Mutating a minibinder against a fungal exonuclease domain-containing protein

The target was an exonuclease domain-containing protein from Agaricomycetes.

Target sequence: MEPRPLDWAAGPLVWVDCEMTGLDPRTDKILEIAVLITNGDLELVDGGISYIIRTDKEVLDKMGDWCQTTHGASGLTEACIESPYTKDFVQQQVLSYIKKWIPKERLGVLAGNSVHMDRMFLAQEMPDILEHLHYR

Starting minibinder: MPEMSYGEILVDFGLKQLKEKLREVGEGGELTAQDKNIMKLLLKMVKFNIDDVPDPEVRREAQEVYERGMEYLRTADPDLHREVAERVDALV

Modelled complex:
């Protein structure tokens, strides 16, 4: 069945969660991104998507102790080393997914649990995603 | 009854979606990378909005769901799956 895009009356929300190498969007990198899309009534369009981003061991080795412990224990560090997906590929896949459900520019509203922080990382590393989304 | 705040609505939504994801994965089921990532987003939705929940017992139990849920995602332990599922069921 073909997807039915959300219009402005549906109030589309793009829920994002990112894992990073640290807390400084100027120097730290996105390691993993998960996306869910809902309308304004919080009805999901599907099960969402996620990607782990290929990250060189040198970058991962420079993470602070908390990140190295946490991402090591979760398996994310090894998954980043092994991932076939570059950051640019992931940006294009996530953008394509968002456009599938929300093709109209500036319509989808970025949502999330740490929206301010995730927005800063996206602005630095995946700006095409933000360009498609509503300013607020 | 007073209407729920938006943060309360997000906690309720996150718990309900987490309940469905736990059911789909199943106790002892394979916990894929995508499952972990989507469930982590839902758990964080609960955690970051928990202070908007007025009932302190509900806040405490939702905090336990977050903590035990994150441990479940780290270990894939079926006993933790069962525990988290039971805690979520009690809240929604």
């Amino acid at each position: 069945m073909e997807p039915r895009p959300l219009d402005w009356a549906a109030g589309p929300l793009v829920w994002v969660d990112c894992e990073m190498t640290g807390l400084d969007p100027r120097t730290d990198k996105i390691l993993e991104i998960a996306v869910l899309i809902t309308n304004g009534d919080l009805e999901l369009v599907d099960g969402g998507i996620s990607y782990i981003i290929r990250t060189d061991k040198e970058v991962l080795d420079k993470m602070g102790d908390w990140c190295q412990t946490t991402h090591g224990a979760s398996g994310l560090t090894e998954a980043c080393i092994e991932s076939p997906y570059t950051k640019d590929f992931v940006q294009q896949q996530v953008l394509s997914y968002i456009k599938k459900w929300i093709p109209k520019e500036r319509l989808g509203v970025l949502a999330g649990n740490s929206v301010h922080m995730d927005r800063m990382f996206l602005a630095q590393e995946m700006p095409d995603i933000l360009e498609h989304l509503h300013y607020r | 009854m007073p209407e729920m705040s938006y943060g309360e609505i997000l906690v309720d939504f996150g718990l309900k979606q987490l309940k469905e994801k736990l059911r789909e994965v199943g106790e002892g089921g394979e916990l894929t990378a995508q499952d972990k990532n989507i469930m982590k987003l839902l758990l964080k939705m609960v955690k970051f909005n928990i202070d908007d929940v007025p009932d302190p017992e509900v806040r405490r139990e939702a905090q336990e769901v977050y903590e035990r849920g994150m441990e479940y995602l780290r270990t894939a332990d079926p006993d933790l799956h069962r525990e988290v599922a039971e805690r979520v069921d009690a809240l929604v």

All structures and changes in binding described here were predicted by a computational model, and none was measured.

1. The first round put I9Y and K44I into the starting binder, and computed binding went down sharply. K44, on the binder's second helix, had formed salt bridges with target D17 and E19, while I9 only grazed target L42. The variant could not be placed reliably. Losing a positive charge beside two acids was a plausible cause, though neither mutation was tested alone.

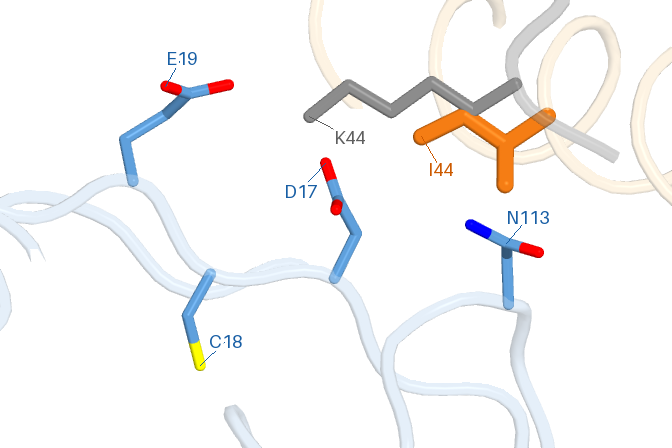
K44I near target D17, E19 and N113, with the old side chain in gray, the new one in orange and target residues in blue. Dashes in these pictures mark polar contacts in a single prediction; the discussion ignores those that don't recur across predictions.

2. Y6F and F13Y, both on the first helix, also left predicted affinity far lower. Binder F13 had rested against target L42 and L44, whereas Y6 made only glancing contacts. No dependable complex emerged, but the hydroxyl added at position 13 may have suited those greasy leucines poorly.

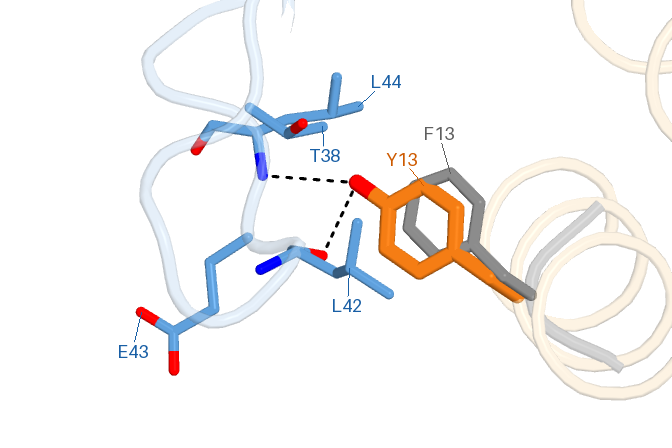
F13Y beside target T38, L42 and L44.

3. With F13L and R74Y, the modelled interface deteriorated. The smaller L13 lost target L44 and merely brushed T38 and L42, although binder Y74 settled against target A73. Other contacts shifted too, including the loss of a backbone hydrogen bond between binder L41 and target N113.

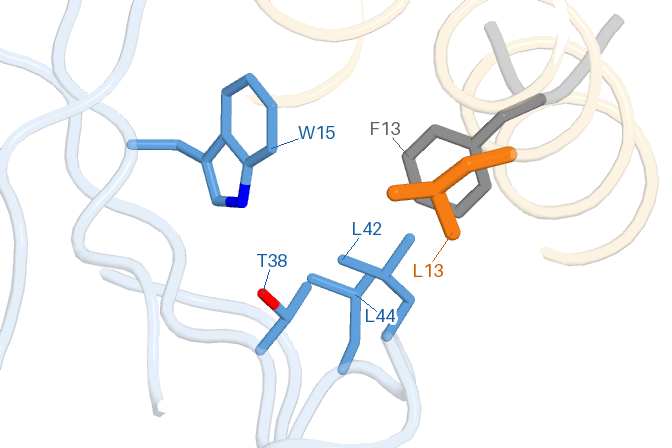
F13L among target W15, T38, L42 and L44.

4. Q34Y with K44G was predicted to destabilize the complex severely. Binder Q34 had hydrogen-bonded to the backbone of target G48, and the variant's position was too uncertain to show new contacts. This second collapse after replacing K44 suggested that its salt bridges mattered. The starting design remained the incumbent.

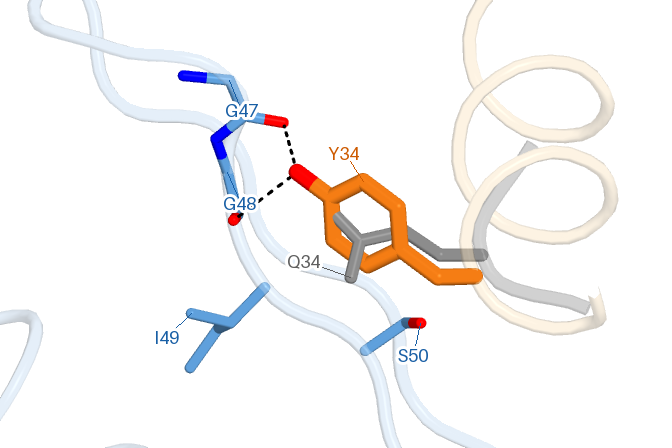
Q34Y alongside target G47, G48, I49 and S50.

5. N37R and F48R reduced predicted binding. At binder position 37, arginine kept a hydrogen bond to target S50 and reached I52, but lost the bond to E32. Binder R48 gained a salt bridge to target D17 and a hydrogen bond to S114, while binder L41 lost its backbone bond to target N113. With so much gained, the contacts did not readily explain the decline.

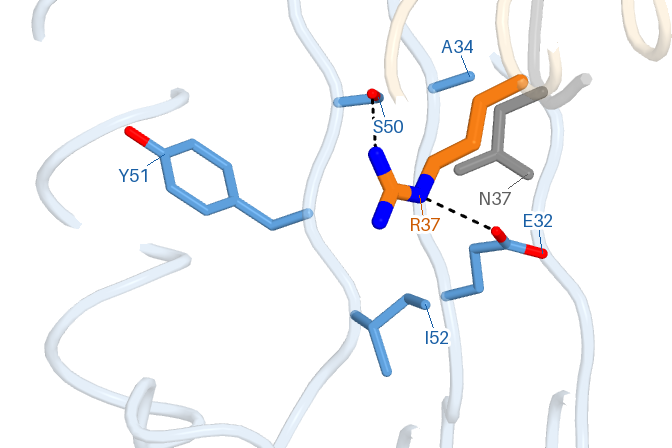
N37R near target E32, S50 and I52.

6. A33Q and L41M came next, and the modelled interface improved. Binder L41 had lain against target D17, A34 and L36; methionine kept these and added W15 and V16, perhaps because its flexible, unbranched chain could follow the strand surface. Binder Q33 met target I52, where alanine had made no lasting contact. Either could have helped, and both entered the new incumbent.

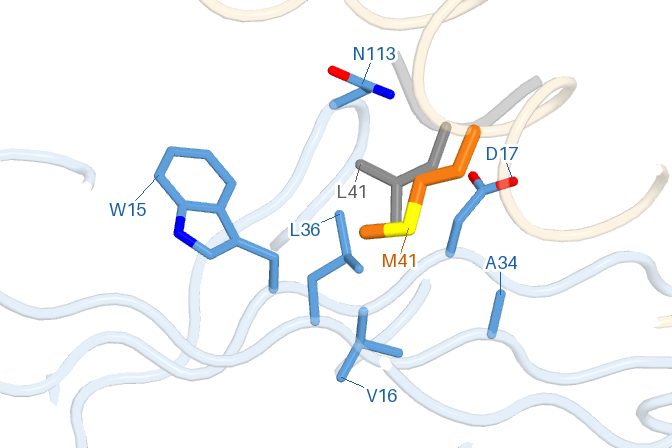
L41M with target W15, V16, D17, A34 and L36.

7. After N37M and M41I, predicted affinity was lower than the incumbent's. Binder I41 picked up target V35 but gave up W15 and V16, consistent with a branched side chain's shorter reach. Binder M37 lost asparagine's hydrogen bonds to target E32 and S50, and binder K40 lost its salt bridge to that same glutamate.

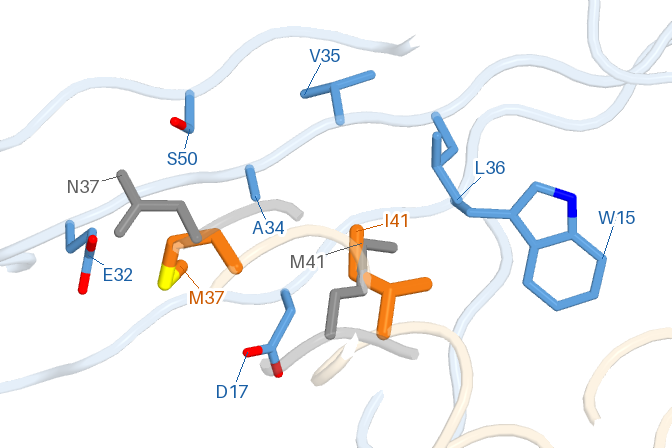
M41I and N37M facing target W15, E32, A34, V35 and S50.

8. Q17H and K40H left predicted binding essentially unchanged. Binder K40 had formed salt bridges with target E19 and E32, whereas histidine only skimmed E19. Binder H17 stayed against target L44 and added a hydrogen bond to the backbone of target L42. Either those bridges were dispensable or the new bond offset their loss. Neither mutation was kept.

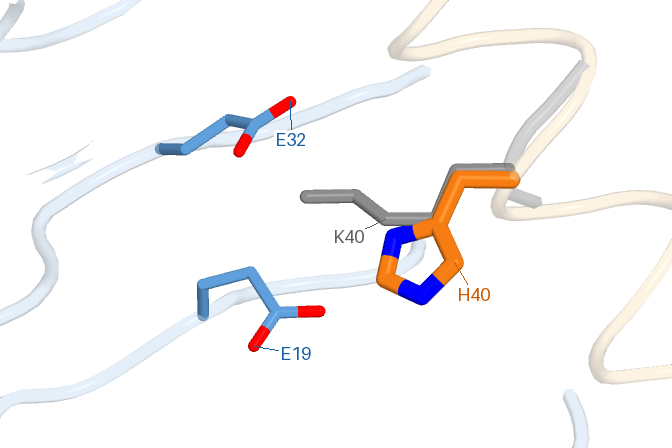
K40H beside target E19 and E32.

9. With I38K and M41K, computed binding went down steeply. Binder I38 and M41 had both leaned on target L36, and M41 also covered target W15 and A34. The model found no convincing arrangement for the variant, probably because burying charges on this largely nonpolar patch would be costly.

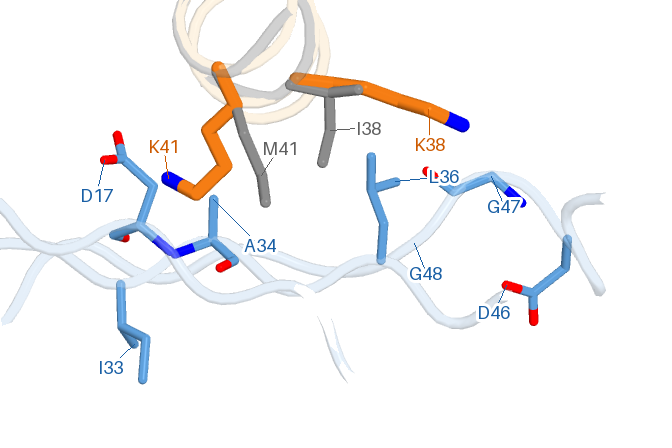
M41K and I38K, overlaid on the earlier design's pose, near target D17, A34, L36 and G48.

10. M4K and Q34H were predicted to stabilize the complex. Histidine traded glutamine's hydrogen bond to target G48 for bonds to the G47 backbone and S50, and nestled against target I49. Meanwhile binder N37 lost its bond to target E32, and binder I38 left target G48. Position 4, in a binder loop, had no persistent contact before or after, making H34 the likelier contributor. Both mutations were carried forward.

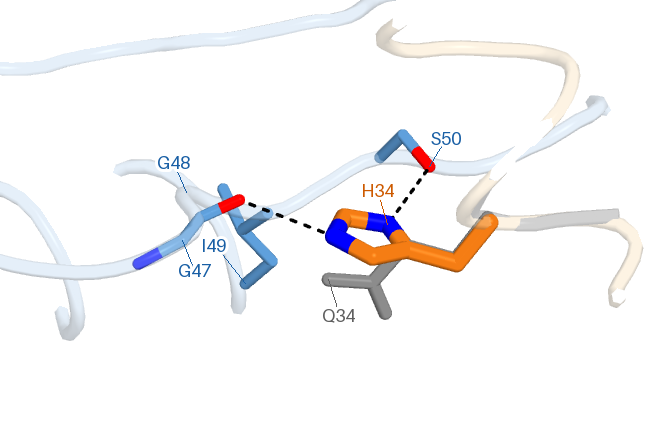
Q34H next to target G47, G48, I49 and S50.

11. Predicted affinity was higher with N37A and L42F. Alanine surrendered the hydrogen bond to target S50 and touched its surroundings only lightly, while binder F42 made firm contact with target L36, which leucine had scarcely reached. Binder L10 also gained contact with target L42, as did binder K44 with target N113. Better nonpolar packing may have outweighed the lost bond, and this pair joined the incumbent.

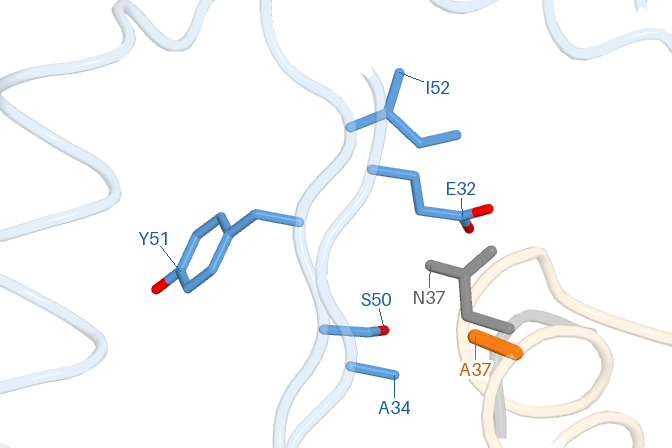
N37A opposite target E32, A34 and S50.

12. Q17N and Q33P made little difference to computed binding. Both new side chains loosened contacts, N17 with target L44 and P33 with target I52, while binder F42 gained contact with target L44. The two glutamines appeared replaceable, but the incumbent stayed.

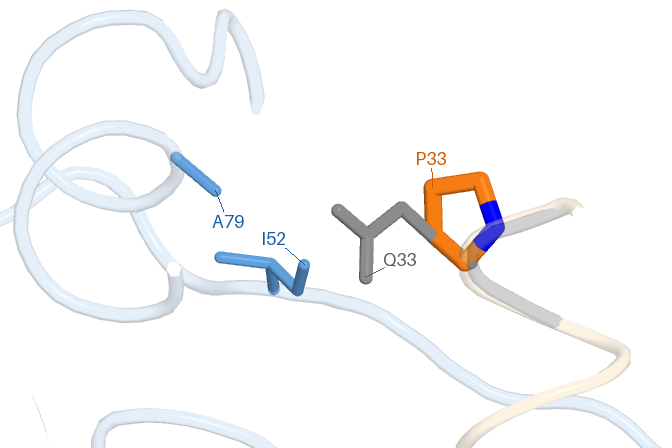
Q33P near target I52 and A79.

13. The modelled interface deteriorated badly with A37Y and M41Y. Binder Y37 hydrogen-bonded to target D17 and spread across E32, I33, A34 and S50. However, Y41 lacked methionine's contacts with target V16 and A34, and binder K44 no longer lay against target D17 and N113. Two large rings a helical turn apart may have crowded the site.

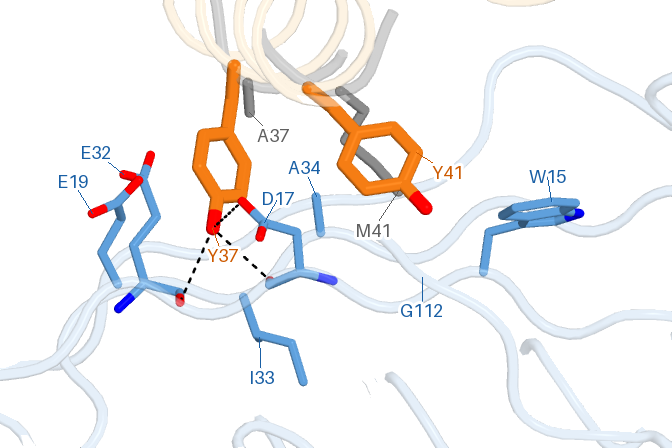
M41Y and A37Y among target W15, D17, E32, I33 and A34.

14. Predicted binding was about the same after H34L and F48M, so neither was adopted. Binder L34 lost histidine's hydrogen bonds but sat against target I49 and S50, hinting that packing could serve there too. Binder M48 preserved the contact with target N113, to which binder M41 gained a backbone hydrogen bond.

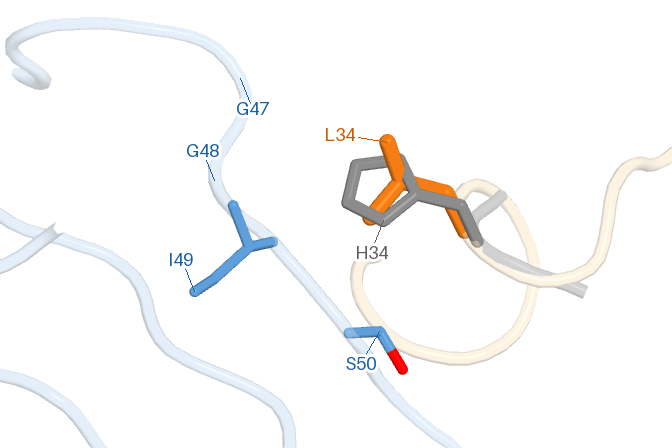
H34L beside target G47, I49 and S50.

15. Pairing Q17E with F48M left predicted affinity roughly level, and the incumbent stood. Binder E17 still touched target L44, M48 still touched target N113, and the backbone bond from binder M41 appeared again. Position 48 did not seem to need an aromatic ring.

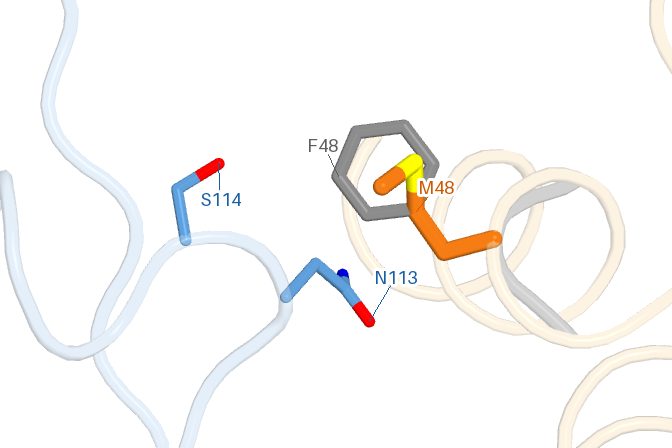
F48M with target N113 and S114.

16. With Y6E and M45I, computed binding held about steady. Binder I45 lay against target W15 as methionine had, and E6 lost tyrosine's faint contacts. Target L44 exchanged binder F13 for binder F42 as a partner. Neither mutation was retained, but the tolerance at position 6 pointed toward F13Y as the problem in round 2.

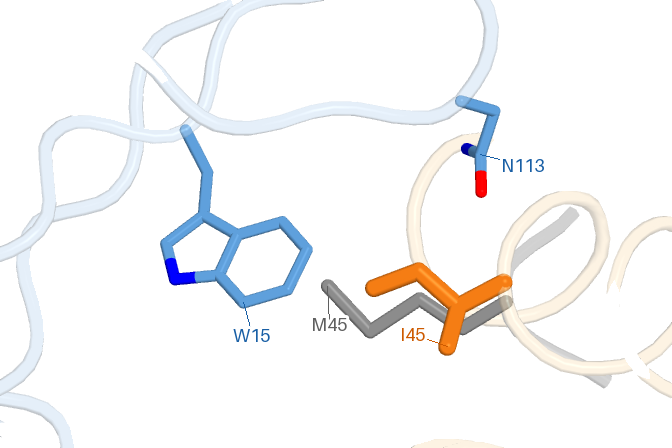
M45I near target W15 and N113.

17. L10K and F13I were predicted to destabilize the complex. Binder K10 kept target W15 but lost target L42, while I13 kept that leucine but lost target L44. Binder F42 picked up the latter, apparently too little to compensate for the first helix's thinner hydrophobic cover.

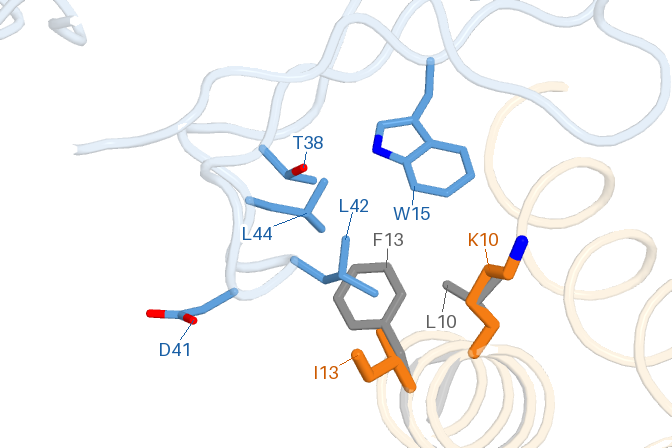
F13I and L10K facing target W15, L42 and L44.

The best design was the incumbent from round 11, carrying M4K, A33Q, Q34H, N37A, L41M and L42F. Its predicted binding was greatly improved over the start, and its interface was modelled with confidence.

Final minibinder: MPEKSYGEILVDFGLKQLKEKLREVGEGGELTQHDKAIMKMFLKMVKFNIDDVPDPEVRREAQEVYERGMEYLRTADPDLHREVAERVDALV

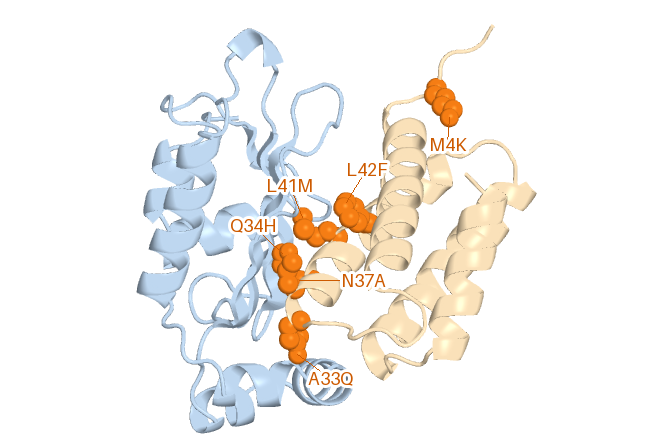
The whole final complex, with the target in pale blue, the binder in pale orange and side chains that differ from the start as orange spheres.

For this target, the predictions favored a hydrophobic second helix flanked by positive charge. They preferred flexible methionine at binder position 41, spanning target W15, V16, D17, A34 and L36, with binder I38 and F42 on target L36 and methionine or isoleucine at 45 on target W15. Lysine at 44, paired with target D17 and E19, appeared more important than lysine at 40. On the first helix, leucine at 10 and phenylalanine at 13 together covered target W15, L42 and L44. Histidine or leucine suited position 34 beside target I49, small alanine suited 37, and positions 17, 33 and 48 allowed some variety.

Because mutations came in pairs, these single-position preferences were inferences. On that footing, the predictions argued against replacing binder K44 or F13, putting lysine at hydrophobic positions 10, 38 or 41, using isoleucine or tyrosine at 41, or adding bulk at 37, even when it brought extra contacts.